# Designing a nanobody against an HsdR N-terminal domain protein

The target is the type I restriction enzyme HsdR N-terminal domain-containing protein from a Saprospiraceae bacterium.

Target sequence: MQVELSDYHSHLQISRRAKERYIFDPVRKAYFLVQPEELVRQSWIQYLHRAKNIALSSLAVEKQFKLFDGTKRFDLLLYQRGNPVMLFEFKSFKTSLTDATCRQAAAYNFHLKVPYIMLSNGIQHRLFFIDMESEEVKEIMDWPENLSAN

Starting nanobody, numbered sequentially along the chain: QVQLVESGGSLVQPGGSLRLSCAASGRTSSINAMGWFRQAPGKEREFVAAIILLFDYTNYADSAKGRFTLSRDNTKNTVYLQMNSLKPDDTAVYYCAASRLYFGLRRPSDYDYWGQGTQVTVSS

Predicted complex (target, then binder):
């Protein structure tokens, strides 16, 4: 999927404190230490809000889910009418995404009944649709416009 | 309000080495990345390498990987491009650039400031 997240960097709120840099998260309403994955997450939040007209209240950051053998935390979730519809997994922009790794991550999350899985390192973006009826994972090349707010 | 001055461009034989320097001055506190582009006659400006200053993270074009090394001094105001195993195809004007962006950095439009360029010629 083609997205230039760097076009949204002007909207990031970054402040300095002592020798560290902190970035404001408008979903969690707090500052966090600037790290590569945090920059990717915050760039996605700005893109979703500004380009796709998604309300910040429809997003959850680092949400935990109960699983059979423990809990799993997801980097970002998009909700629609109270249900999670897109799950995000972020990597550092230092890490390449591979076809095998991306499809494996999508298949691993199949049981969560979330129809869309986004994998992103900030530069490469791989979107998958989980067809629950056919039990197939399909890569989607464009944003599903049924998820954009009116 | 950032000025970039390249130096080190020269004529070199194939297989030779060359080190380019770029010194940044002015309001450099707003700069989060520095990079190198090159332009051969009749071609578009192409990405060579970039460094994200906060993380000391370097990224290279495929044509540069394994031959070129981008580094900086401890002052964060100067970057170096060490070019080894040079080929005639490396002949170009090399431009230093600086950016306010935090990642991406492969497109010329990602950069806010540009140097004047330095000529590198690899004679066959």
């Amino acid at each position: 999927m083609q997205v230039e997240l760097s076009d949204y960097h002007s909207h990031l709120q970054i402040s300095r404190r002592a020798k560290e840099r902190y970035i404001f998260d408008p979903v969690r309403k707090a500052y966090f230490l600037v790290q590569p994955e945090e920059l990717v997450r915050q760039s996605w939040i700005q893109y979703l809000h500004r380009a796709k007209n998604i309300a910040l209240s429809s997003l959850a950051v680092e949400k935990q889910f109960k699983l059979f053998d423990g809990t799993k935390r997801f980097d970002l979730l998009l909700y629609q009418r109270g249900n999670p519809v897109m799950l995000f997994e972020f990597k550092s922009f230092k890490t390449s995404l591979t076809d095998a790794t991306c499809r494996q991550a999508a298949a691993y999350n199949f049981h969560l009944k979330v129809p869309y899985i986004m994998l992103s390192n900030g530069i490469q973006h791989r979107l998958f649709f989980i067809d629950m009826e056919s039990e197939e994972v399909k890569e989607i090349m464009d944003w599903p416009e049924n998820l954009s707010a009116n | 309000q950032v000025q970039l001055v390249e130096s080190g461009g020269s004529l070199v034989q194939p297989g030779g080495s060359l080190r380019l320097s770029c010194a940044a001055s002015g309001r450099t506190s707003s700069i989060n990345a520095m990079g190198w582009f090159r332009q051969a006659p009749g071609k578009e400006r192409e990405f060579v390498a970039a460094i994200i200053l906060l993380f000391d993270y370097t990224n290279y074009a495929d044509s540069a990987k394994g031959r070129f090394t981008l580094s900086r001094d401890n002052t964060k105001n100067t970057v170096y491009l060490q070019m080894n195993s040079l080929k005639p195809d490396d002949t170009a004007v090399y431009y230093c650039a600086a950016s306010r962006l935090y990642f991406g950095l492969r497109r010329p439009s990602d950069y806010d400031y540009w140097g004047q360029g330095t000529q590198v010629t690899v004679s066959s």

All structures and outcomes here are computed rather than measured, with effects on binding judged from the interfaces of predicted complexes.

## CDR3 and its charged edge

Step 1. What happens when Arg107Trp replaces a charged residue in the binder's CDR3 loop with an aromatic one?

Prediction: Arg107Trp ranks far lower than the starting design, which remains the parent sequence on which substitutions are made. Arg107 lies against target Glu4 and forms salt bridges with both Glu4 and Asp7. Tryptophan finds no stable partner, the binder shifts, and its Phe103 loses contact with target Ser43. The positive charge probably helps anchor the loop at this acidic patch.

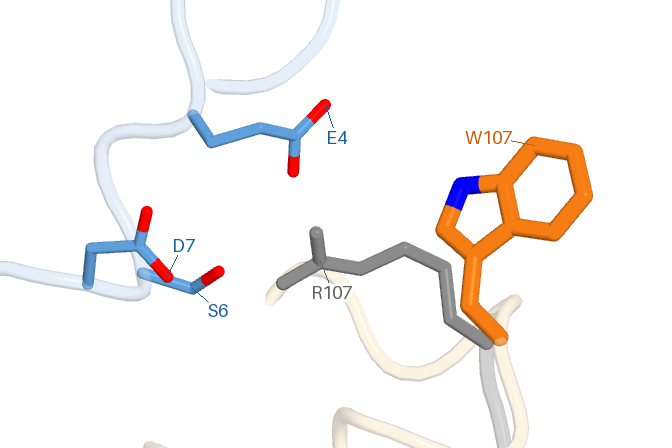
Arg107Trp beside target Glu4, Ser6 and Asp7, with the old side chain in gray, the new one in orange and target residues in blue. Only one of the repeated predictions is pictured each time, with dashes for its possible hydrogen bonds; the text goes by what most predictions agree on, which may be fewer bonds.

Step 2. How does the binder respond to Asp110Gly, further along CDR3?

Prediction: Asp110Gly is strongly disfavored by the calculation. Asp110 sits near target Glu4, so removing its negative charge might be expected to relieve repulsion, yet the variant cannot be placed reliably on the target. The contacts do not explain this, though glycine may make the loop too flexible.

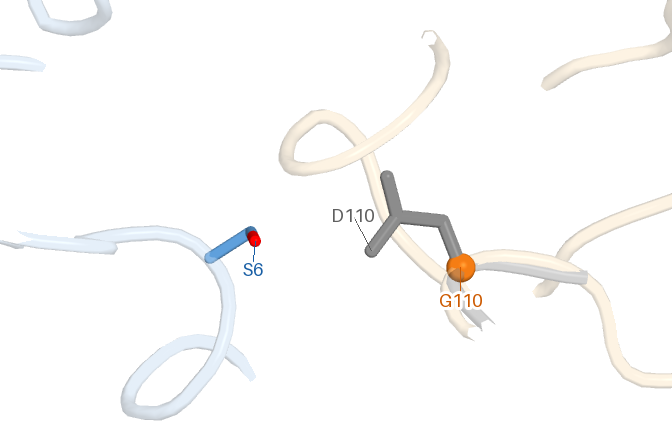
Asp110Gly, overlaid on the parent's pose, near target Ser6.

Step 3. What is the effect of two aspartates in CDR3, Phe103Asp and Arg107Asp?

Prediction: The pair ranks far below the parent sequence. Binder Phe103 fills a largely hydrophobic pocket formed by target Leu5, His9, Leu39, Val40, Ser43, Phe93 and Gly122. The variant has no dependable binding geometry. Burying a charge in that pocket and facing target Glu4 and Asp7 with another acid could both be costly, but their effects cannot be separated here.

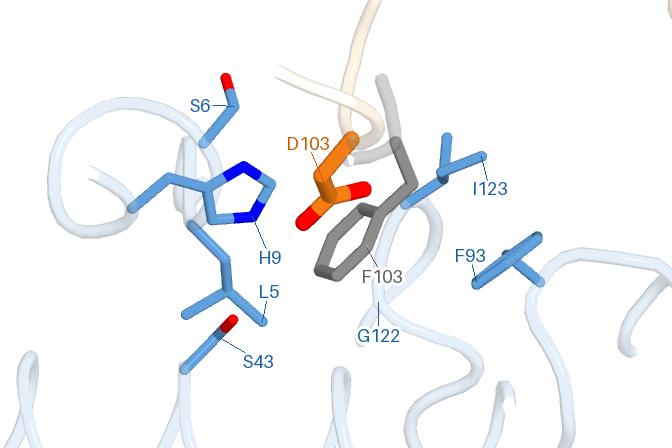
Phe103Asp, overlaid on the parent's pose, among target Leu5, His9, Ser43, Phe93 and Gly122.

## The hydrophobic tip of CDR2

Step 4. What do the basic substitutions Leu54Lys and Phe55Arg do in CDR2?

Prediction: Together they are heavily disfavored. In the parent, binder Leu54 rests against target Arg21, while Phe55 covers target Gln35, Pro36, Leu39 and Phe93. No convincing complex emerges for the variant. Lysine may be repelled by Arg21, and arginine may be poorly suited to the mostly nonpolar patch.

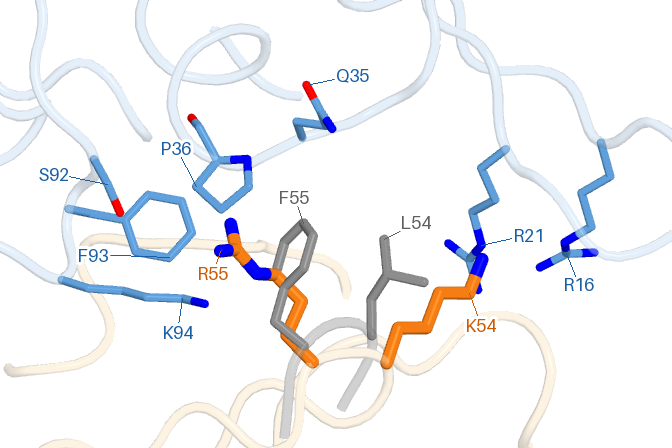
Leu54Lys and Phe55Arg, overlaid on the parent's pose, with target Arg21, Gln35, Pro36 and Phe93.

Step 5. How does Phe55Leu, which keeps the position hydrophobic, compare with the parent sequence?

Prediction: Phe55Leu ranks lower. Leucine still reaches target Pro36 and Phe93 but gives up Gln35 and Leu39. Elsewhere, binder Asn32 loses its hydrogen bond to target Arg21, and Arg107 its salt bridge to target Asp7. The broad phenyl ring seems to cover this patch better and may help seat the other loops.

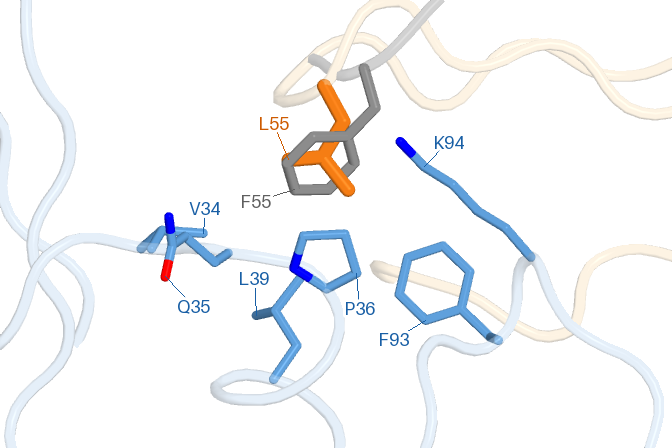
Phe55Leu with target Gln35, Pro36, Leu39 and Phe93.

## CDR1 and the rim of the interface

Step 6. What follows from adding a negative charge to CDR1 with Ser29Glu?

Prediction: Ser29Glu is favored by the calculation and becomes part of the parent sequence. Serine only grazes target Arg16, and glutamate brushes both Arg16 and Arg21. No salt bridge appears, so the gain may come from longer-range attraction between the carboxylate and these basic residues.

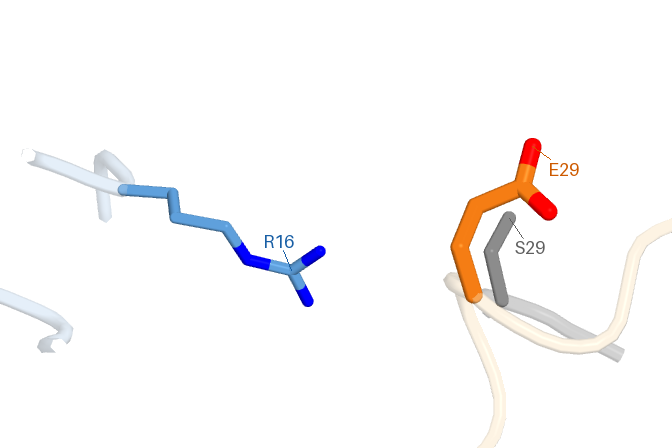
Ser29Glu near target Arg16.

Step 7. How does the new parent sequence fare with Asn32Arg in CDR1 and Tyr57Phe in CDR2?

Prediction: This combination ranks much lower and is dropped. Binder Asn32 hydrogen-bonds to target Arg21, and Tyr57 lies against target Phe93 and Lys94. With both replaced, the binder's placement becomes uncertain. Setting one arginine beside another is a plausible cause, but the loss of the tyrosine hydroxyl could also matter.

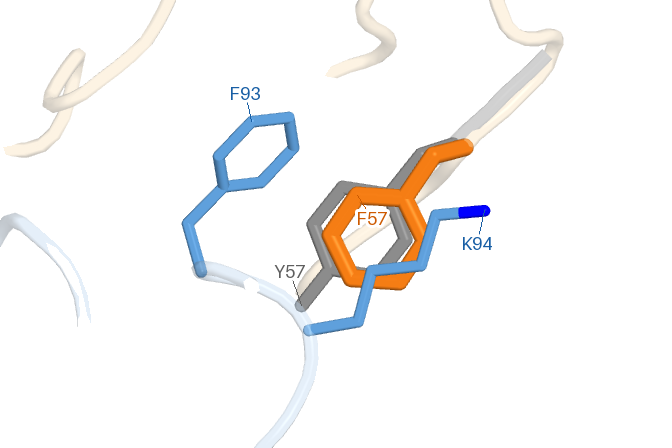
Tyr57Phe beside target Phe93 and Lys94.

Step 8. What happens at the target's acidic patch with the binder substitution Arg107His?

Prediction: The calculation strongly disfavors Arg107His. In the current parent, arginine contacts target Glu4 and forms a salt bridge with Asp7, whereas the histidine variant has no well-defined position on the target. Histidine is shorter and mostly uncharged at neutral pH, so, like tryptophan, it probably cannot supply the charge pairing.

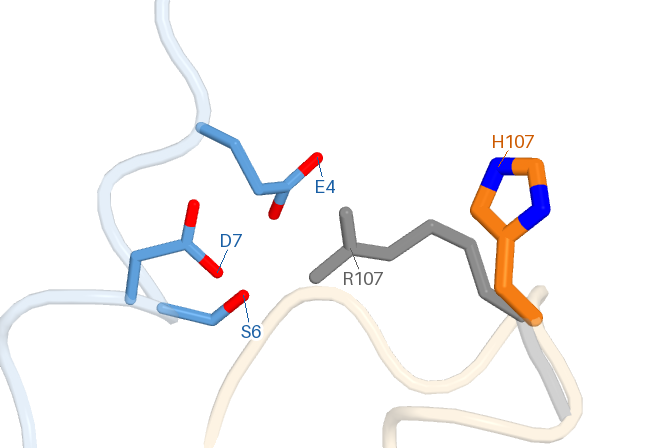
Arg107His, overlaid on the parent's pose, with target Glu4, Ser6 and Asp7.

Step 9. What does lengthening a CDR1 amide with Asn32Gln do?

Prediction: Asn32Gln ranks below the parent sequence. Glutamine keeps the hydrogen bond to target Arg21, but binder Tyr102 loses its contact with target Leu12. Making the same bond with a longer side chain may nudge the binder enough to loosen packing elsewhere.

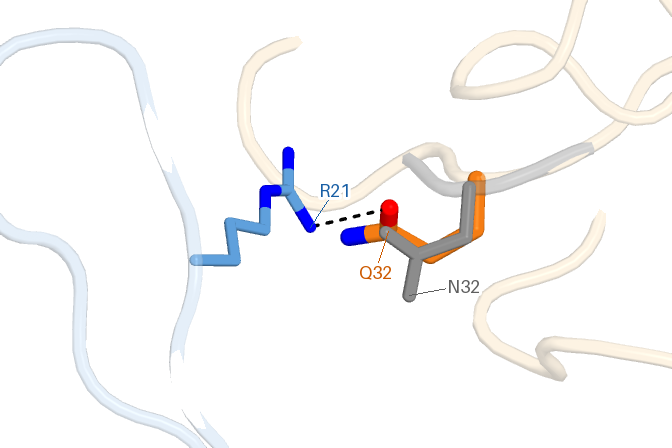
Asn32Gln next to target Arg21.

## The pocket around binder position 103

Step 10. How does the pocket respond to the added hydroxyl of Phe103Tyr?

Prediction: Phe103Tyr falls far below the parent sequence in rank. Phenylalanine sits among target residues including Leu5, Leu39, Val40 and Phe93, while the tyrosine variant yields no trustworthy complex. The pocket likely lacks either the room or a suitable hydrogen-bond partner for a buried hydroxyl.

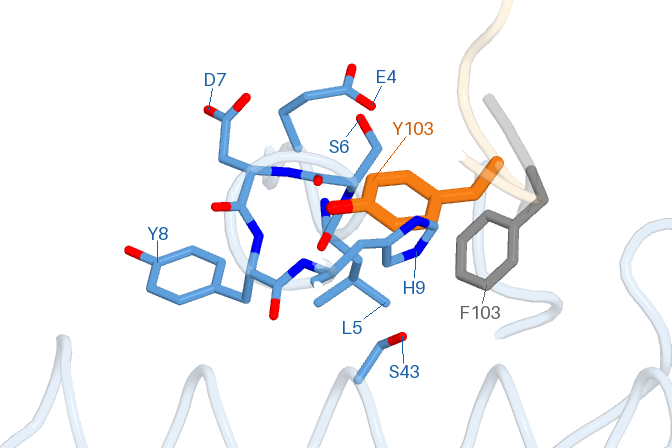
Phe103Tyr, overlaid on the parent's pose, near target Leu5, Ser6, His9 and Ser43.

Step 11. What comes of combining Phe103Trp with Arg107Ile?

Prediction: The double substitution is disfavored by a wide margin. Tryptophan stays in the pocket and keeps most of phenylalanine's partners, trading target Leu5 for Ile123. Isoleucine makes no lasting contact where arginine engaged target Glu4 and Asp7, and binder Tyr102 separates from target Leu12. Since replacing Arg107 alone is so costly in steps 1 and 8, this result says little about tryptophan itself.

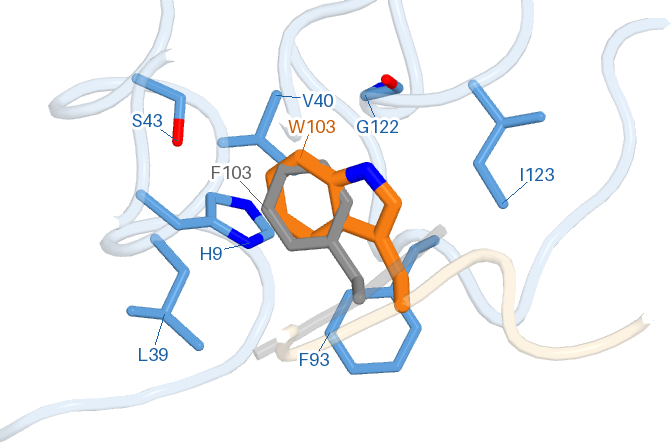
Phe103Trp among target His9, Leu39, Val40, Ser43, Phe93, Gly122 and Ile123.

## The surface around target Phe93 and the flanks of CDR3

Step 12. How do Phe55Leu and Asp110Gly behave together, now that the binder carries Glu29?

Prediction: They rank far lower than the parent sequence. There, binder Phe55 spans target Gln35, Pro36, Leu39 and Phe93, and Asp110 only skims target Ser6. The variant cannot be positioned with any certainty. Each substitution is disfavored alone in the starting design, and nothing suggests that they compensate for each other.

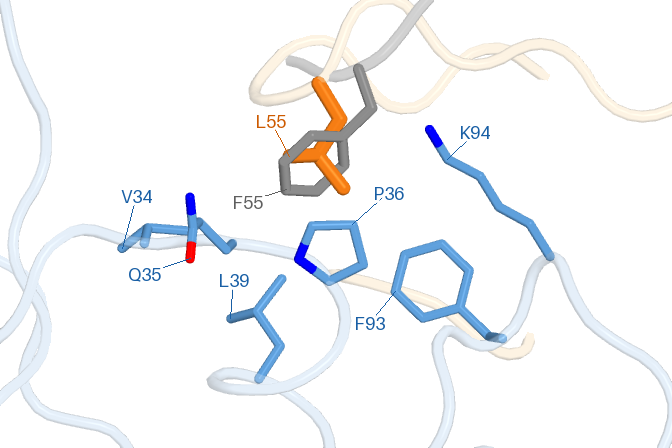
Phe55Leu shown against target Val34, Gln35, Pro36, Leu39 and Phe93.

Step 13. What is the effect of another aromatic ring in CDR2, from Ile52Phe?

Prediction: Ile52Phe is disfavored by the calculation. Both side chains rest on target Phe93, so the larger one gains no new partner. The contacts leave the drop unexplained, although isoleucine may simply fit the space better.

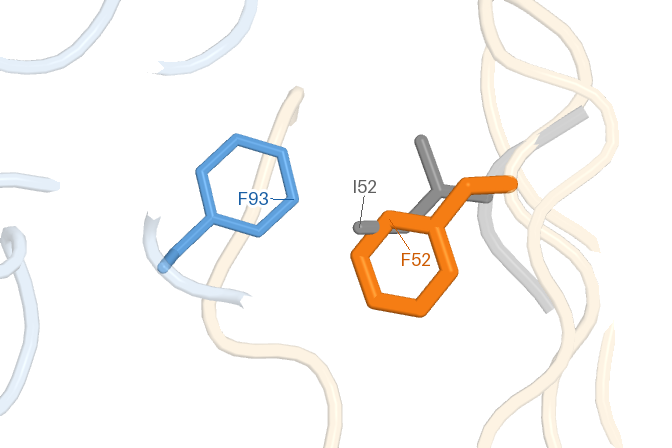
Ile52Phe beside target Phe93.

Step 14. Where does the binder rank with Phe55Leu and Arg107Phe together?

Prediction: It ranks far beneath the parent sequence. The substitutions remove both the ring that covers the patch around target Pro36 and the charge that pairs with target Asp7, and no reliable binding mode remains. Both losses probably contribute, given the earlier single substitutions at these positions.

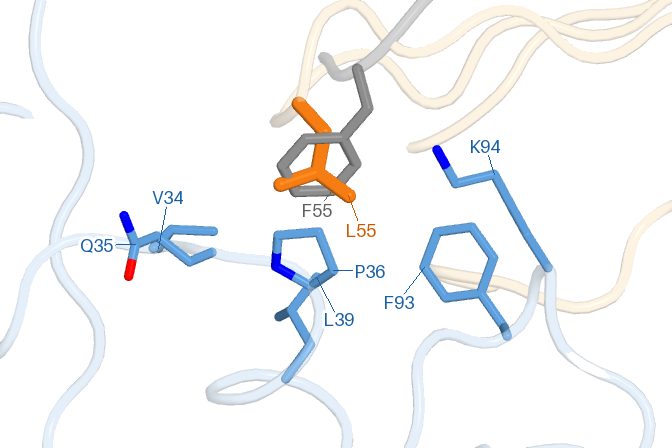
Phe55Leu near target Gln35, Pro36, Leu39, Phe93 and Lys94.

Step 15. What do Leu101Asn and Asp112Ala, at opposite ends of CDR3, do to the design?

Prediction: The pair ranks higher, and both substitutions join the parent sequence. Binder Leu101 lies against target His9, whereas asparagine contacts target Ser6. Binder position 112 has no consistent target contact as either aspartate or alanine. A small amide may suit the polar serine, and removing an acid may influence the loop's shape or charge, but neither substitution is tested alone.

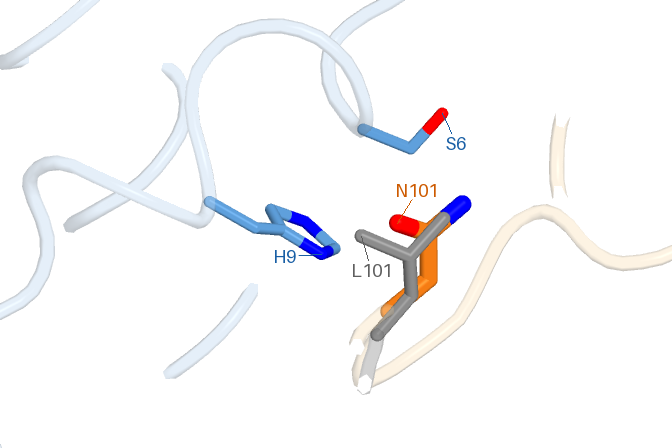
Leu101Asn with target Ser6 and His9.

## The whole interface

The best design carries Ser29Glu, Leu101Asn and Asp112Ala. It ranks far higher than the starting nanobody, and its interface is predicted with confidence.

Final sequence: QVQLVESGGSLVQPGGSLRLSCAASGRTESINAMGWFRQAPGKEREFVAAIILLFDYTNYADSAKGRFTLSRDNTKNTVYLQMNSLKPDDTAVYYCAASRNYFGLRRPSDYAYWGQGTQVTVSS

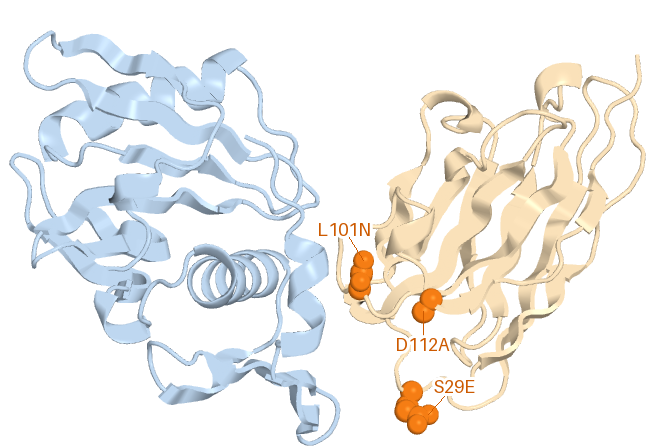
The final complex, with the target in pale blue, the binder in pale orange and side chains that differ from the start as orange spheres.

The predictions favor a binder built around closely fitted aromatic residues. Phe103 fills the hydrophobic pocket, and Phe55 covers target Gln35, Pro36, Leu39 and Phe93. Binder Tyr102, never varied here, makes a backbone hydrogen bond to target His9 and contacts Leu12, Ile14 and Leu39. In CDR2, Ile52 and Tyr57 rest on target Phe93, while Leu54 meets target Arg21 and Val34.

Around this core, the calculation prefers complementary polar groups: arginine at binder position 107 for target Glu4 and Asp7, the short amide of Asn32 for target Arg21, and glutamate at 29 near target Arg16 and Arg21. Binder Asn101 and Ala112 are favored as a pair, and Asp110 is preferred to glycine despite its acidic neighbor on the target.

The predictions argue against a hydroxyl at 103, leucine at 55, larger side chains at 32 or 52, and loss of the charge at 107. Charged residues at 54, 55 and 103 also look unpromising, though they appear only in paired substitutions. The predicted gains come from the periphery, with the aromatic core and Arg107 left in place.